# A nanobody against a Synechococcales Trp-rich protein

The surface covered by the binder combined short stretches of strand with several loops, mixing aromatic, aliphatic and charged side chains. It belonged to a TIGR02450 family Trp-rich protein from Synechococcales. Every structure and binding effect described here was computed rather than measured.

Target sequence: MSWTVAKSWTSVLPQQGYRHFRLILQGGKGQSRWVELEAVLDSNVRLRINWNELKKQELWTSGWQQLPPDE

Starting nanobody: EVQLVESGGGLVQPGGSLRLSCAASGFTFSTFGAIGWVRRAPGKGEELVARYMLKSGKTYYADSVKGRFTISADISKNTAYLQMNSLRVEDTAVYYCARFWTVGRRGPQYLIWGQGTLVTVSS

Folding the sequences together gives this model.
Amino acid sequence: MSWTVAKSWTSVLPQQGYRHFRLILQGGKGQSRWVELEAVLDSNVRLRINWNELKKQELWTSGWQQLPPDE
Amino acid sequence: EVQLVESGGGLVQPGGSLRLSCAASGFTFSTFGAIGWVRRAPGKGEELVARYMLKSGKTYYADSVKGRFTISADISKNTAYLQMNSLRVEDTAVYYCARFWTVGRRGPQYLIWGQGTLVTVSS
Repeated sequence: MSWTVAKSWTSVLPQQGYRHFRLILQGGKGQSRWVELEAVLDSNVRLRINWNELKKQELWTSGWQQLPPDE
Repeated sequence: EVQLVESGGGLVQPGGSLRLSCAASGFTFSTFGAIGWVRRAPGKGEELVARYMLKSGKTYYADSVKGRFTISADISKNTAYLQMNSLRVEDTAVYYCARFWTVGRRGPQYLIWGQGTLVTVSS
């Protein structure tokens, strides 16, 4: 069973005020591979980032991580 | 405390229908939020099935369910729904309700999941 790029992401630090994103687009090859992420809570907030940045676990976690109210 | 409880799952034949419910307690479905339905089949990752933006009413559906599934919310009952029609064997999964919200536009970000409800489509 192979796993493709996750469609749900949580940033470790807020990005434009949001932490939960969905992958809406991707493109490029090799070192230029990129993704476009859209904030779940604001469709006007979209991020275009390099795939290598998305892979950095100090910046991004795959899946939508549960964030309790006292976060 | 904040809880989401899914219900409405079960065994159904292909072509059948089910309506899933997601009841929230400890919070209301206020503005600045979204409700999602996510499914996981055994041995597979999560798939976003549908998302409903509470303020705008805008919806998203995965291509695999477009035209067959409808997400809705009843704010007065603090409940979200997923109507599933024309069910197929490949729709078999545990379905989770996810709720995203913030207190205000700049407030803390929250996400909670329910415990899931099993949908089995089999003849």

Numbering ran sequentially along each chain, without an antibody scheme. All mutations were in the nanobody, whose binding loops are called CDR1, CDR2 and CDR3.

## Trial 1

Mutating threonine 102 to arginine and glutamine 109 to tyrosine, both in CDR3, left predicted binding about the same. Neither this variant nor the starting design had a reliable placement on the target, and the starting design was kept.

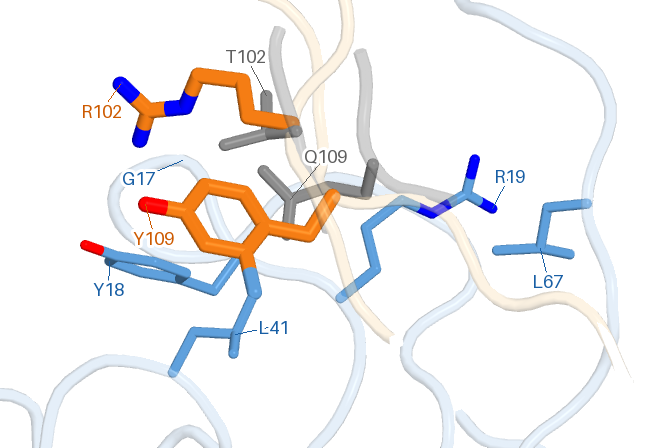
Arg102 and Tyr109 (orange) replace the old side chains (gray), shown with target Gly17, Tyr18, Arg19, Leu41 and Leu67 (blue). In every panel, a dashed line is a polar contact in that particular model; a bond that most other predictions lack is treated as absent in the text.

## Trial 2

Arginine 51 to glycine in CDR2, with tryptophan 101 to valine, leucine 111 to isoleucine and isoleucine 112 to valine in CDR3, gave a predicted loss. The binding geometry was too uncertain to explain it.

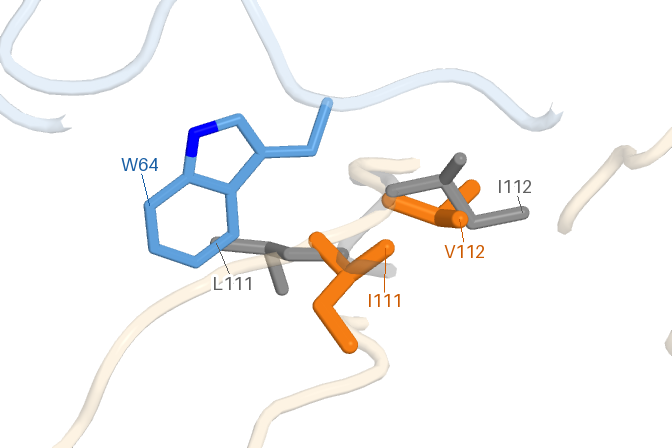
New Ile111 and Val112 with target Trp64, the old binder overlaid on the new pose.

## Trial 3

Phenylalanine 32 to methionine in CDR1 and isoleucine 112 to tyrosine in CDR3 made little predicted difference. Removing one aromatic ring and adding another left the binding mode unresolved.

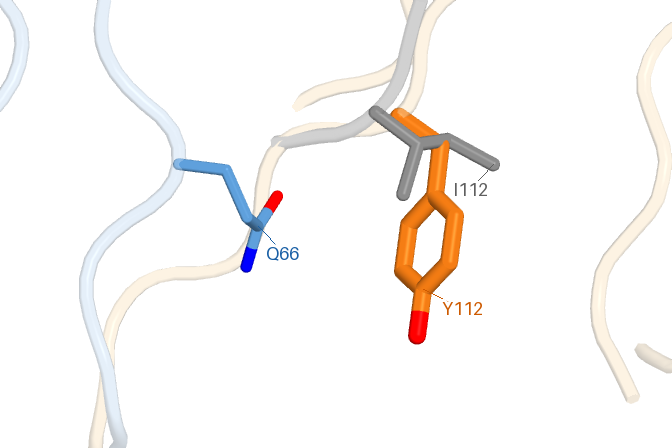
Isoleucine 112 to tyrosine, with target Gln66.

## Trial 4

Alanine 34 to tryptophan in CDR1 and leucine 111 to tyrosine were predicted to diminish binding. The added bulk yielded no dependable contacts to interpret, and the starting design remained the best design so far.

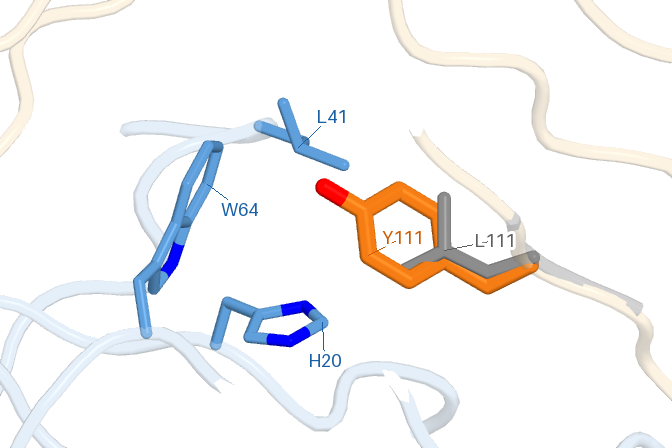
New Tyr111 with target His20, Leu41 and Trp64, the old binder overlaid on the new pose.

## Trial 5

Phenylalanine 32 to leucine, tryptophan 101 to tyrosine, glutamine 109 to aspartate and leucine 111 to valine produced a large predicted gain. All four were carried forward.

A defined interface emerged. Asp109 lay against target Tyr18, His20 and Leu41, hydrogen-bonding to the His20 side chain and the backbone of Arg19 and His20. A short carboxylate is well suited to accepting such clustered bonds. Val111 rested on target His20 and Gln66, whereas Tyr101 only grazed target Leu41 and Leu32 made no consistent contact. This pattern suggested that positions 109 and 111 mattered most, though neither was tested alone.

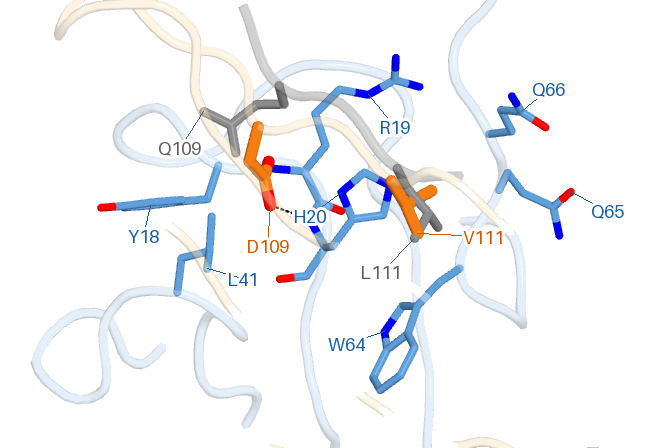
New Asp109 and Val111 with target Tyr18, Arg19, His20, Leu41 and Gln66.

## Trial 6

Arginine 51 to glutamate and methionine 53 to phenylalanine in CDR2, with proline 108 to tyrosine and valine 111 to threonine in CDR3, were predicted to diminish binding sharply. The nanobody could no longer be placed reliably. Removing a positive charge near target Arg22 apparently could not compensate for altering residues that had contacted target Leu41 (Met53), Arg19 (Pro108), and His20 and Gln66 (Val111).

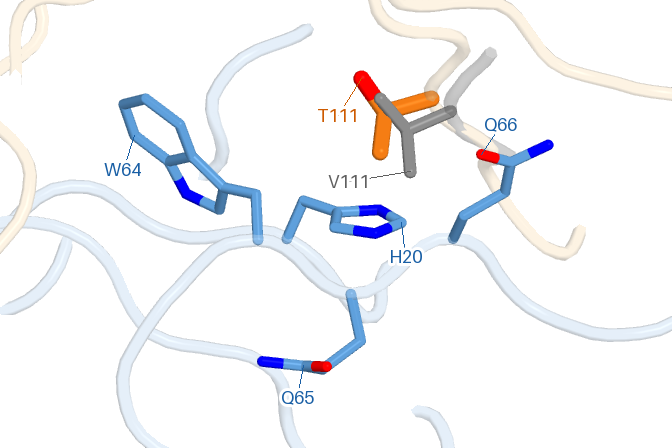
Valine 111 to threonine, with target His20, Trp64, Gln65 and Gln66.

## Trial 7

Glycine 33 to proline in CDR1, with tyrosine 101 to histidine and glycine 107 to leucine in CDR3, brought a large predicted loss. The old residues had only brushed target Leu41 or Gly17, yet the pose became uncertain. Replacing two flexible glycines may have distorted the loops.

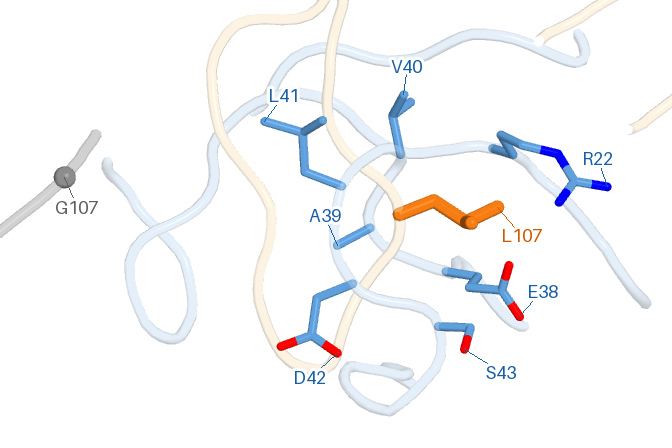
New Leu107, overlaid on the earlier pose, with target Arg22 and Glu38 through Ser43.

## Trial 8

With arginine 51 to tyrosine and tyrosine 101 to valine came a predicted loss. Tyr51 replaced a like-charge encounter with target Arg22 by packing and a hydrogen bond, while Val101 still skimmed target Leu41. These seemingly favorable contacts did not explain the result.

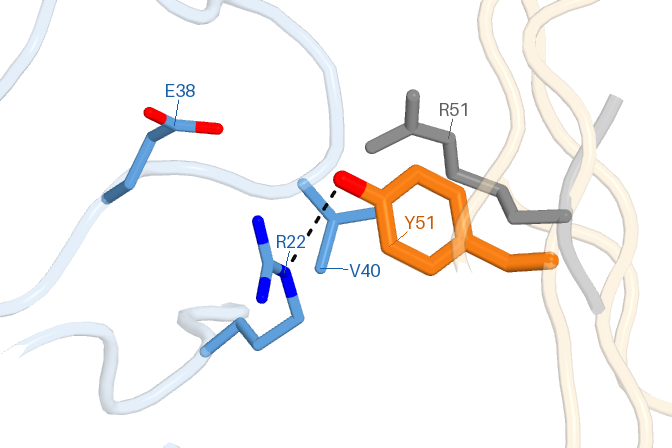
Arginine 51 to tyrosine, with target Arg22, Glu38 and Val40.

## Trial 9

Leucine 32 to serine, threonine 102 to lysine and tyrosine 110 to serine were predicted to be roughly neutral and were not kept. Where Thr102 had grazed target Leu41, Lys102 met target Tyr18 and hydrogen-bonded to the Gly17 backbone. Ser110 gave up the tyrosine's packing on target Leu67, so the two CDR3 changes may have cancelled. Position 32 still lacked a stable contact.

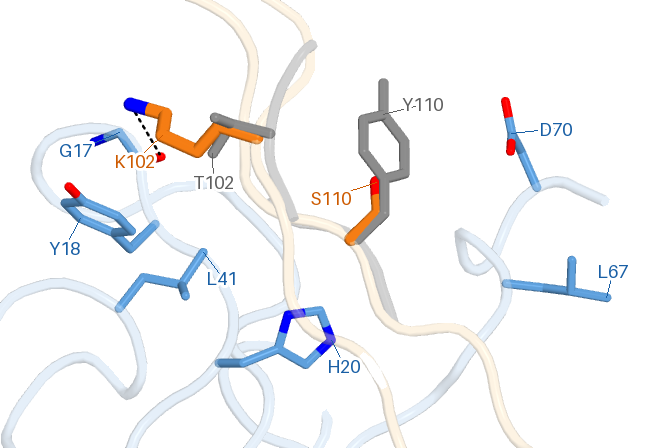
New Lys102 and Ser110 with target Gly17, Tyr18, His20 and Leu67.

## Trial 10

Glycine 33 to leucine, alanine 34 to isoleucine, phenylalanine 100 to methionine and tyrosine 101 to leucine caused a steep predicted loss. No clear binding mode survived. In CDR3, Phe100 had packed among target His20, Val40, Leu41 and Trp64, while the other three had scarcely reached Leu41. Flexible methionine probably suited that patch less than a flat ring, although CDR1 crowding was also possible.

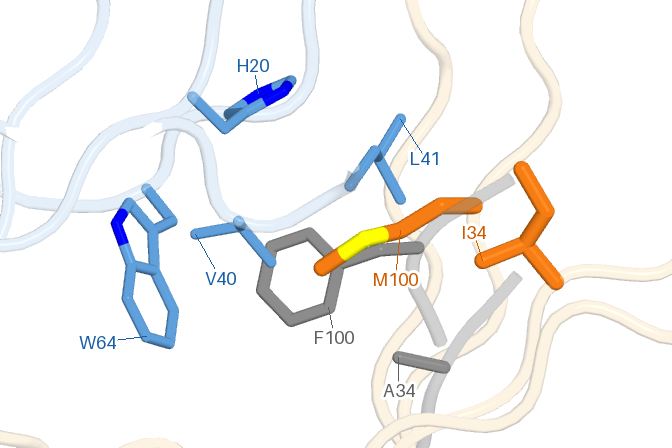
New Met100 and Ile34 with target His20, Val40, Leu41 and Trp64.

## Trial 11

Phenylalanine 100 to threonine and aspartate 109 to glutamine were predicted to diminish binding greatly. They removed both the ring on the hydrophobic patch and the carboxylate bonded to target Arg19 and His20. Either removal could have accounted for the poorly defined complex.

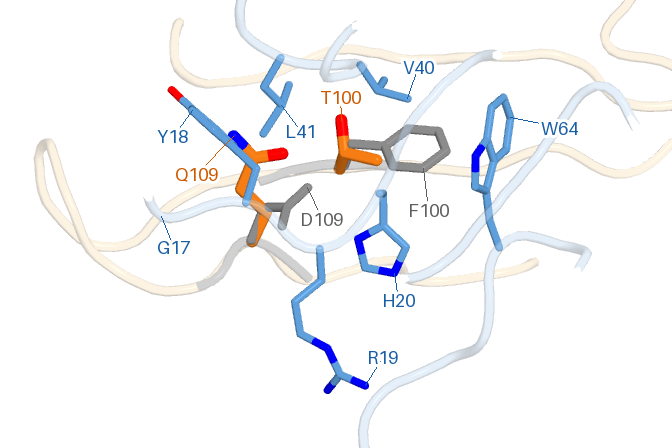
New Thr100 and Gln109, overlaid on the earlier pose, with target Arg19, His20, Val40, Leu41 and Trp64.

## Trial 12

Methionine 53 to phenylalanine and valine 111 to glutamine led to a large predicted loss and an uncertain placement. A rigid ring may have fitted target Leu41 less well than methionine, or the longer, polar glutamine may have spoiled the packing on target His20 and Gln66.

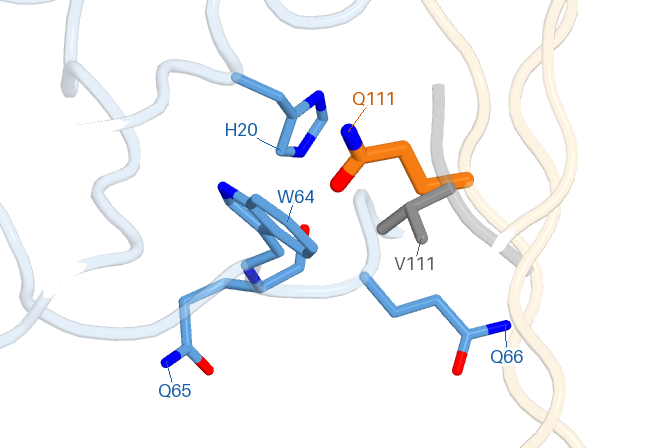
New Gln111, overlaid on the earlier pose, with target His20, Trp64, Gln65 and Gln66.

## Trial 13

Valine 103 to arginine and tyrosine 110 to asparagine, both in CDR3, were predicted to boost binding, giving a new best design so far. Asn110 preserved the contact with target Leu67 and added a hydrogen bond to its backbone. Arg103 just reached target Pro69, whereas valine had lacked a regular partner. The new bond was a plausible, though unisolated, source of the gain.

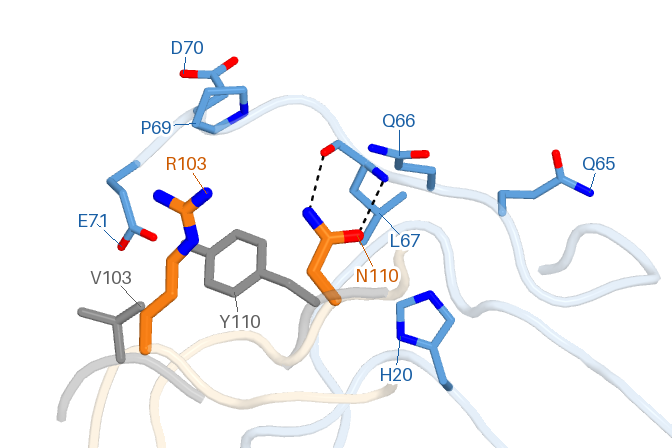
New Arg103 and Asn110 with target Gln66, Leu67, Pro69 and Asp70.

## Trial 14

Glycine 33 to leucine, phenylalanine 100 to methionine and asparagine 110 to leucine resulted in a large predicted loss, with no trustworthy pose. A leucine side chain could not reproduce Asn110's bond to target Leu67. However, the other two mutations had also appeared in trial 10 and might have been sufficient.

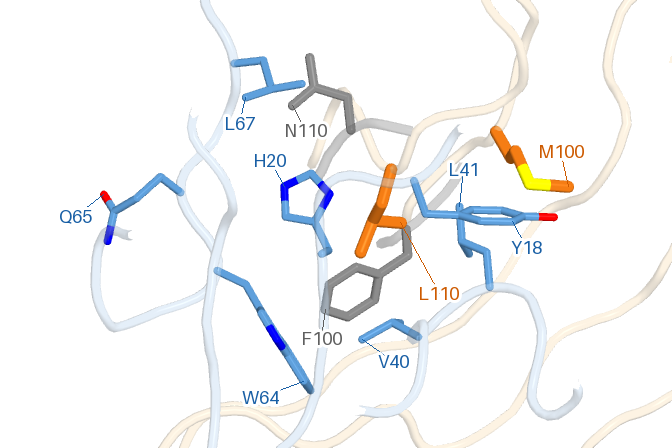
New Met100 and Leu110 with target His20, Val40, Leu41, Trp64 and Leu67.

## Trial 15

Glycine 33 to aspartate, methionine 53 to leucine and proline 108 to glycine gave a predicted gain and were all retained. Locally, little changed: Leu53 still packed against target Leu41, Asp33 grazed it, and Gly108 brushed target Pro14 and Gly17. Elsewhere, the binder's Arg51 gained packing on target Val40, and its Lys58 contacted and hydrogen-bonded to target Ser43, suggesting that CDR2 had settled closer.

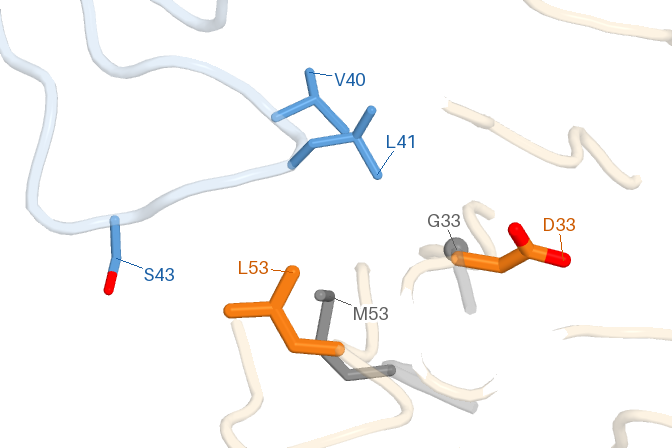
New Asp33 and Leu53 with target Val40, Leu41 and Ser43.

## Trial 16

Arginine 103 to leucine, asparagine 110 to tyrosine and valine 111 to leucine were predicted to diminish binding. In the best design so far, Arg103 had come to form a salt bridge with target Asp70 and a hydrogen bond to the Pro68 backbone, despite lying near target Arg19. Both disappeared, as did Asn110's bond. Tyr110 met target Pro69 and Leu111 extended to target Trp64 and Gln65, but this packing apparently could not replace the polar links.

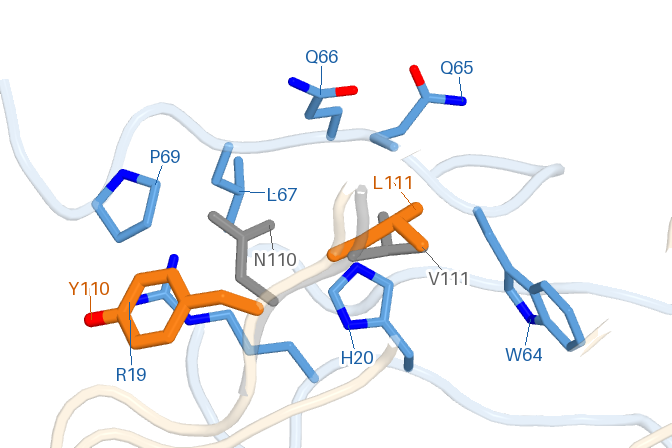
New Tyr110 and Leu111 with target His20, Trp64 through Leu67, and Pro69.

## Trial 17

For arginine 106 to histidine and valine 111 to glutamate, both in CDR3, the predicted loss was large, and the pose became unreliable. Arg106 had made only glancing contact with target Asp70, so the likelier cause was a charge introduced where valine had rested on target His20 and Gln66.

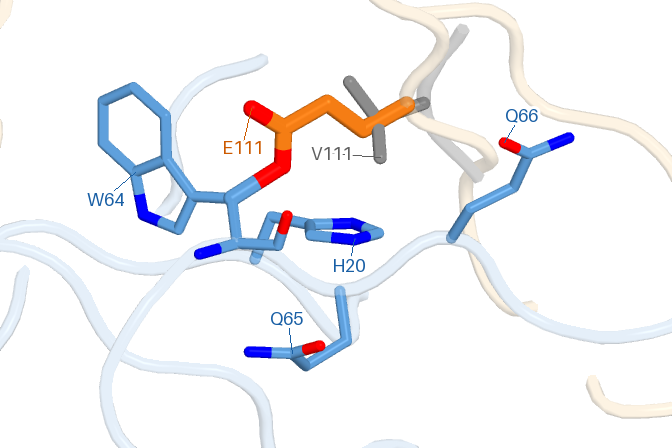
Valine 111 to glutamate, with target His20, Trp64, Gln65 and Gln66.

## Trial 18

Phenylalanine 100 to valine, tyrosine 101 to tryptophan and glycine 108 to arginine yielded a predicted loss. This came despite new contacts, including a salt bridge from Arg108 to target Asp70 and a backbone hydrogen bond from binder Gly107 to target Gly17. Trp101 stayed peripheral. Val100 kept the ring's partners but presumably filled the space less fully, and the binder's framework Val38 lost contact with target Trp64.

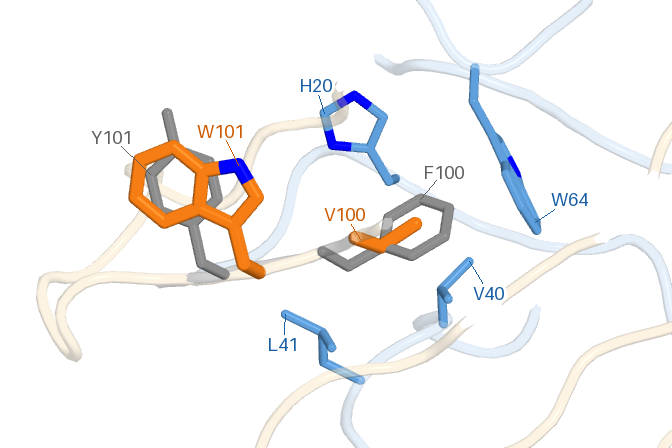
New Val100 and Trp101 with target His20, Val40, Leu41 and Trp64.

## Trial 19

Phenylalanine 100 to threonine, tyrosine 101 to asparagine, threonine 102 to asparagine and valine 111 to isoleucine were predicted to diminish binding severely. Thr100 and both asparagines only skimmed the target, and Ile111 retained target His20 but not Gln66. The nanobody shifted, gaining a hydrogen bond from its Glu46 to target Ser8 while CDR2 lost contacts with target Glu38, Val40 and Leu41. Removing the ring may have unseated the interface.

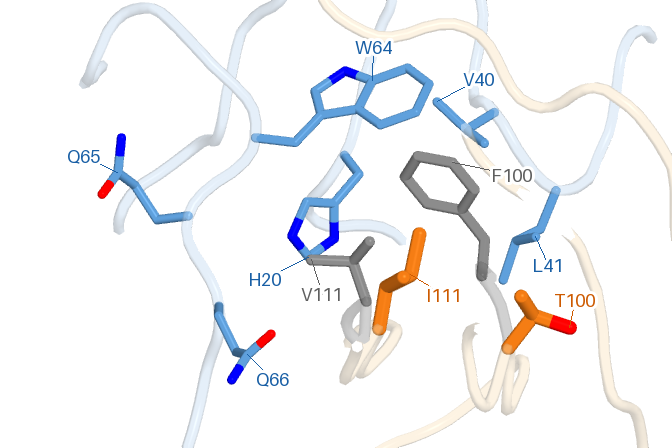
New Thr100 and Ile111 with target His20, Val40, Leu41, Trp64 and Gln66.

## What the target favored

The best design overall came from trial 15 and also carried the mutations of trials 5 and 13. It showed a large predicted gain over the start, with an interface modelled at moderate confidence.

Final nanobody: EVQLVESGGGLVQPGGSLRLSCAASGFTFSTLDAIGWVRRAPGKGEELVARYLLKSGKTYYADSVKGRFTISADISKNTAYLQMNSLRVEDTAVYYCARFYTRGRRGGDNVIWGQGTLVTVSS

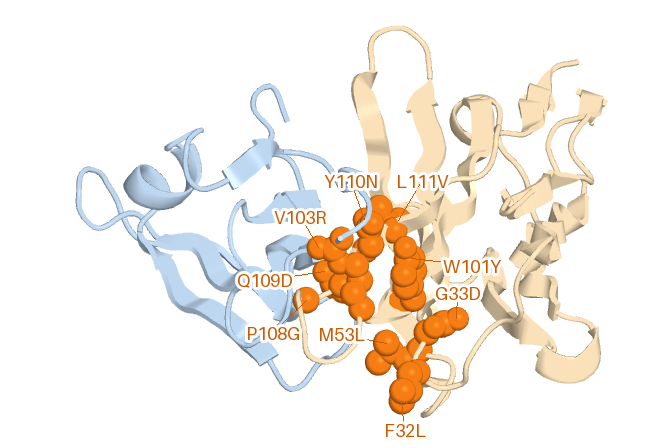
The final complex, with the target pale blue, the binder pale orange and side chains differing from the start as orange spheres.

The predictions favored an interface centered on CDR3: an aromatic ring at 100 against target His20, Val40, Leu41 and Trp64, a short carboxylate at 109 for target Arg19 and His20, and a compact valine at 111. Asparagine at 110 and arginine at 103 supplied polar links to the target's Leu67 to Asp70 stretch.

Around this core, CDR2 offered leucine at 53 to target Leu41, arginine at 51 to target Glu38 and Val40, and lysine at 58 to target Ser43. The nanobody's hydrophobic framework residues Val38, Leu48 and Trp113 gathered on target Trp64.

The predictions disfavored designs that replaced Phe100, put polar or larger residues at 111, or placed phenylalanine at 53, and extra peripheral contacts did not rescue an altered core. Because mutations always came in groups, each of these preferences remained an inference.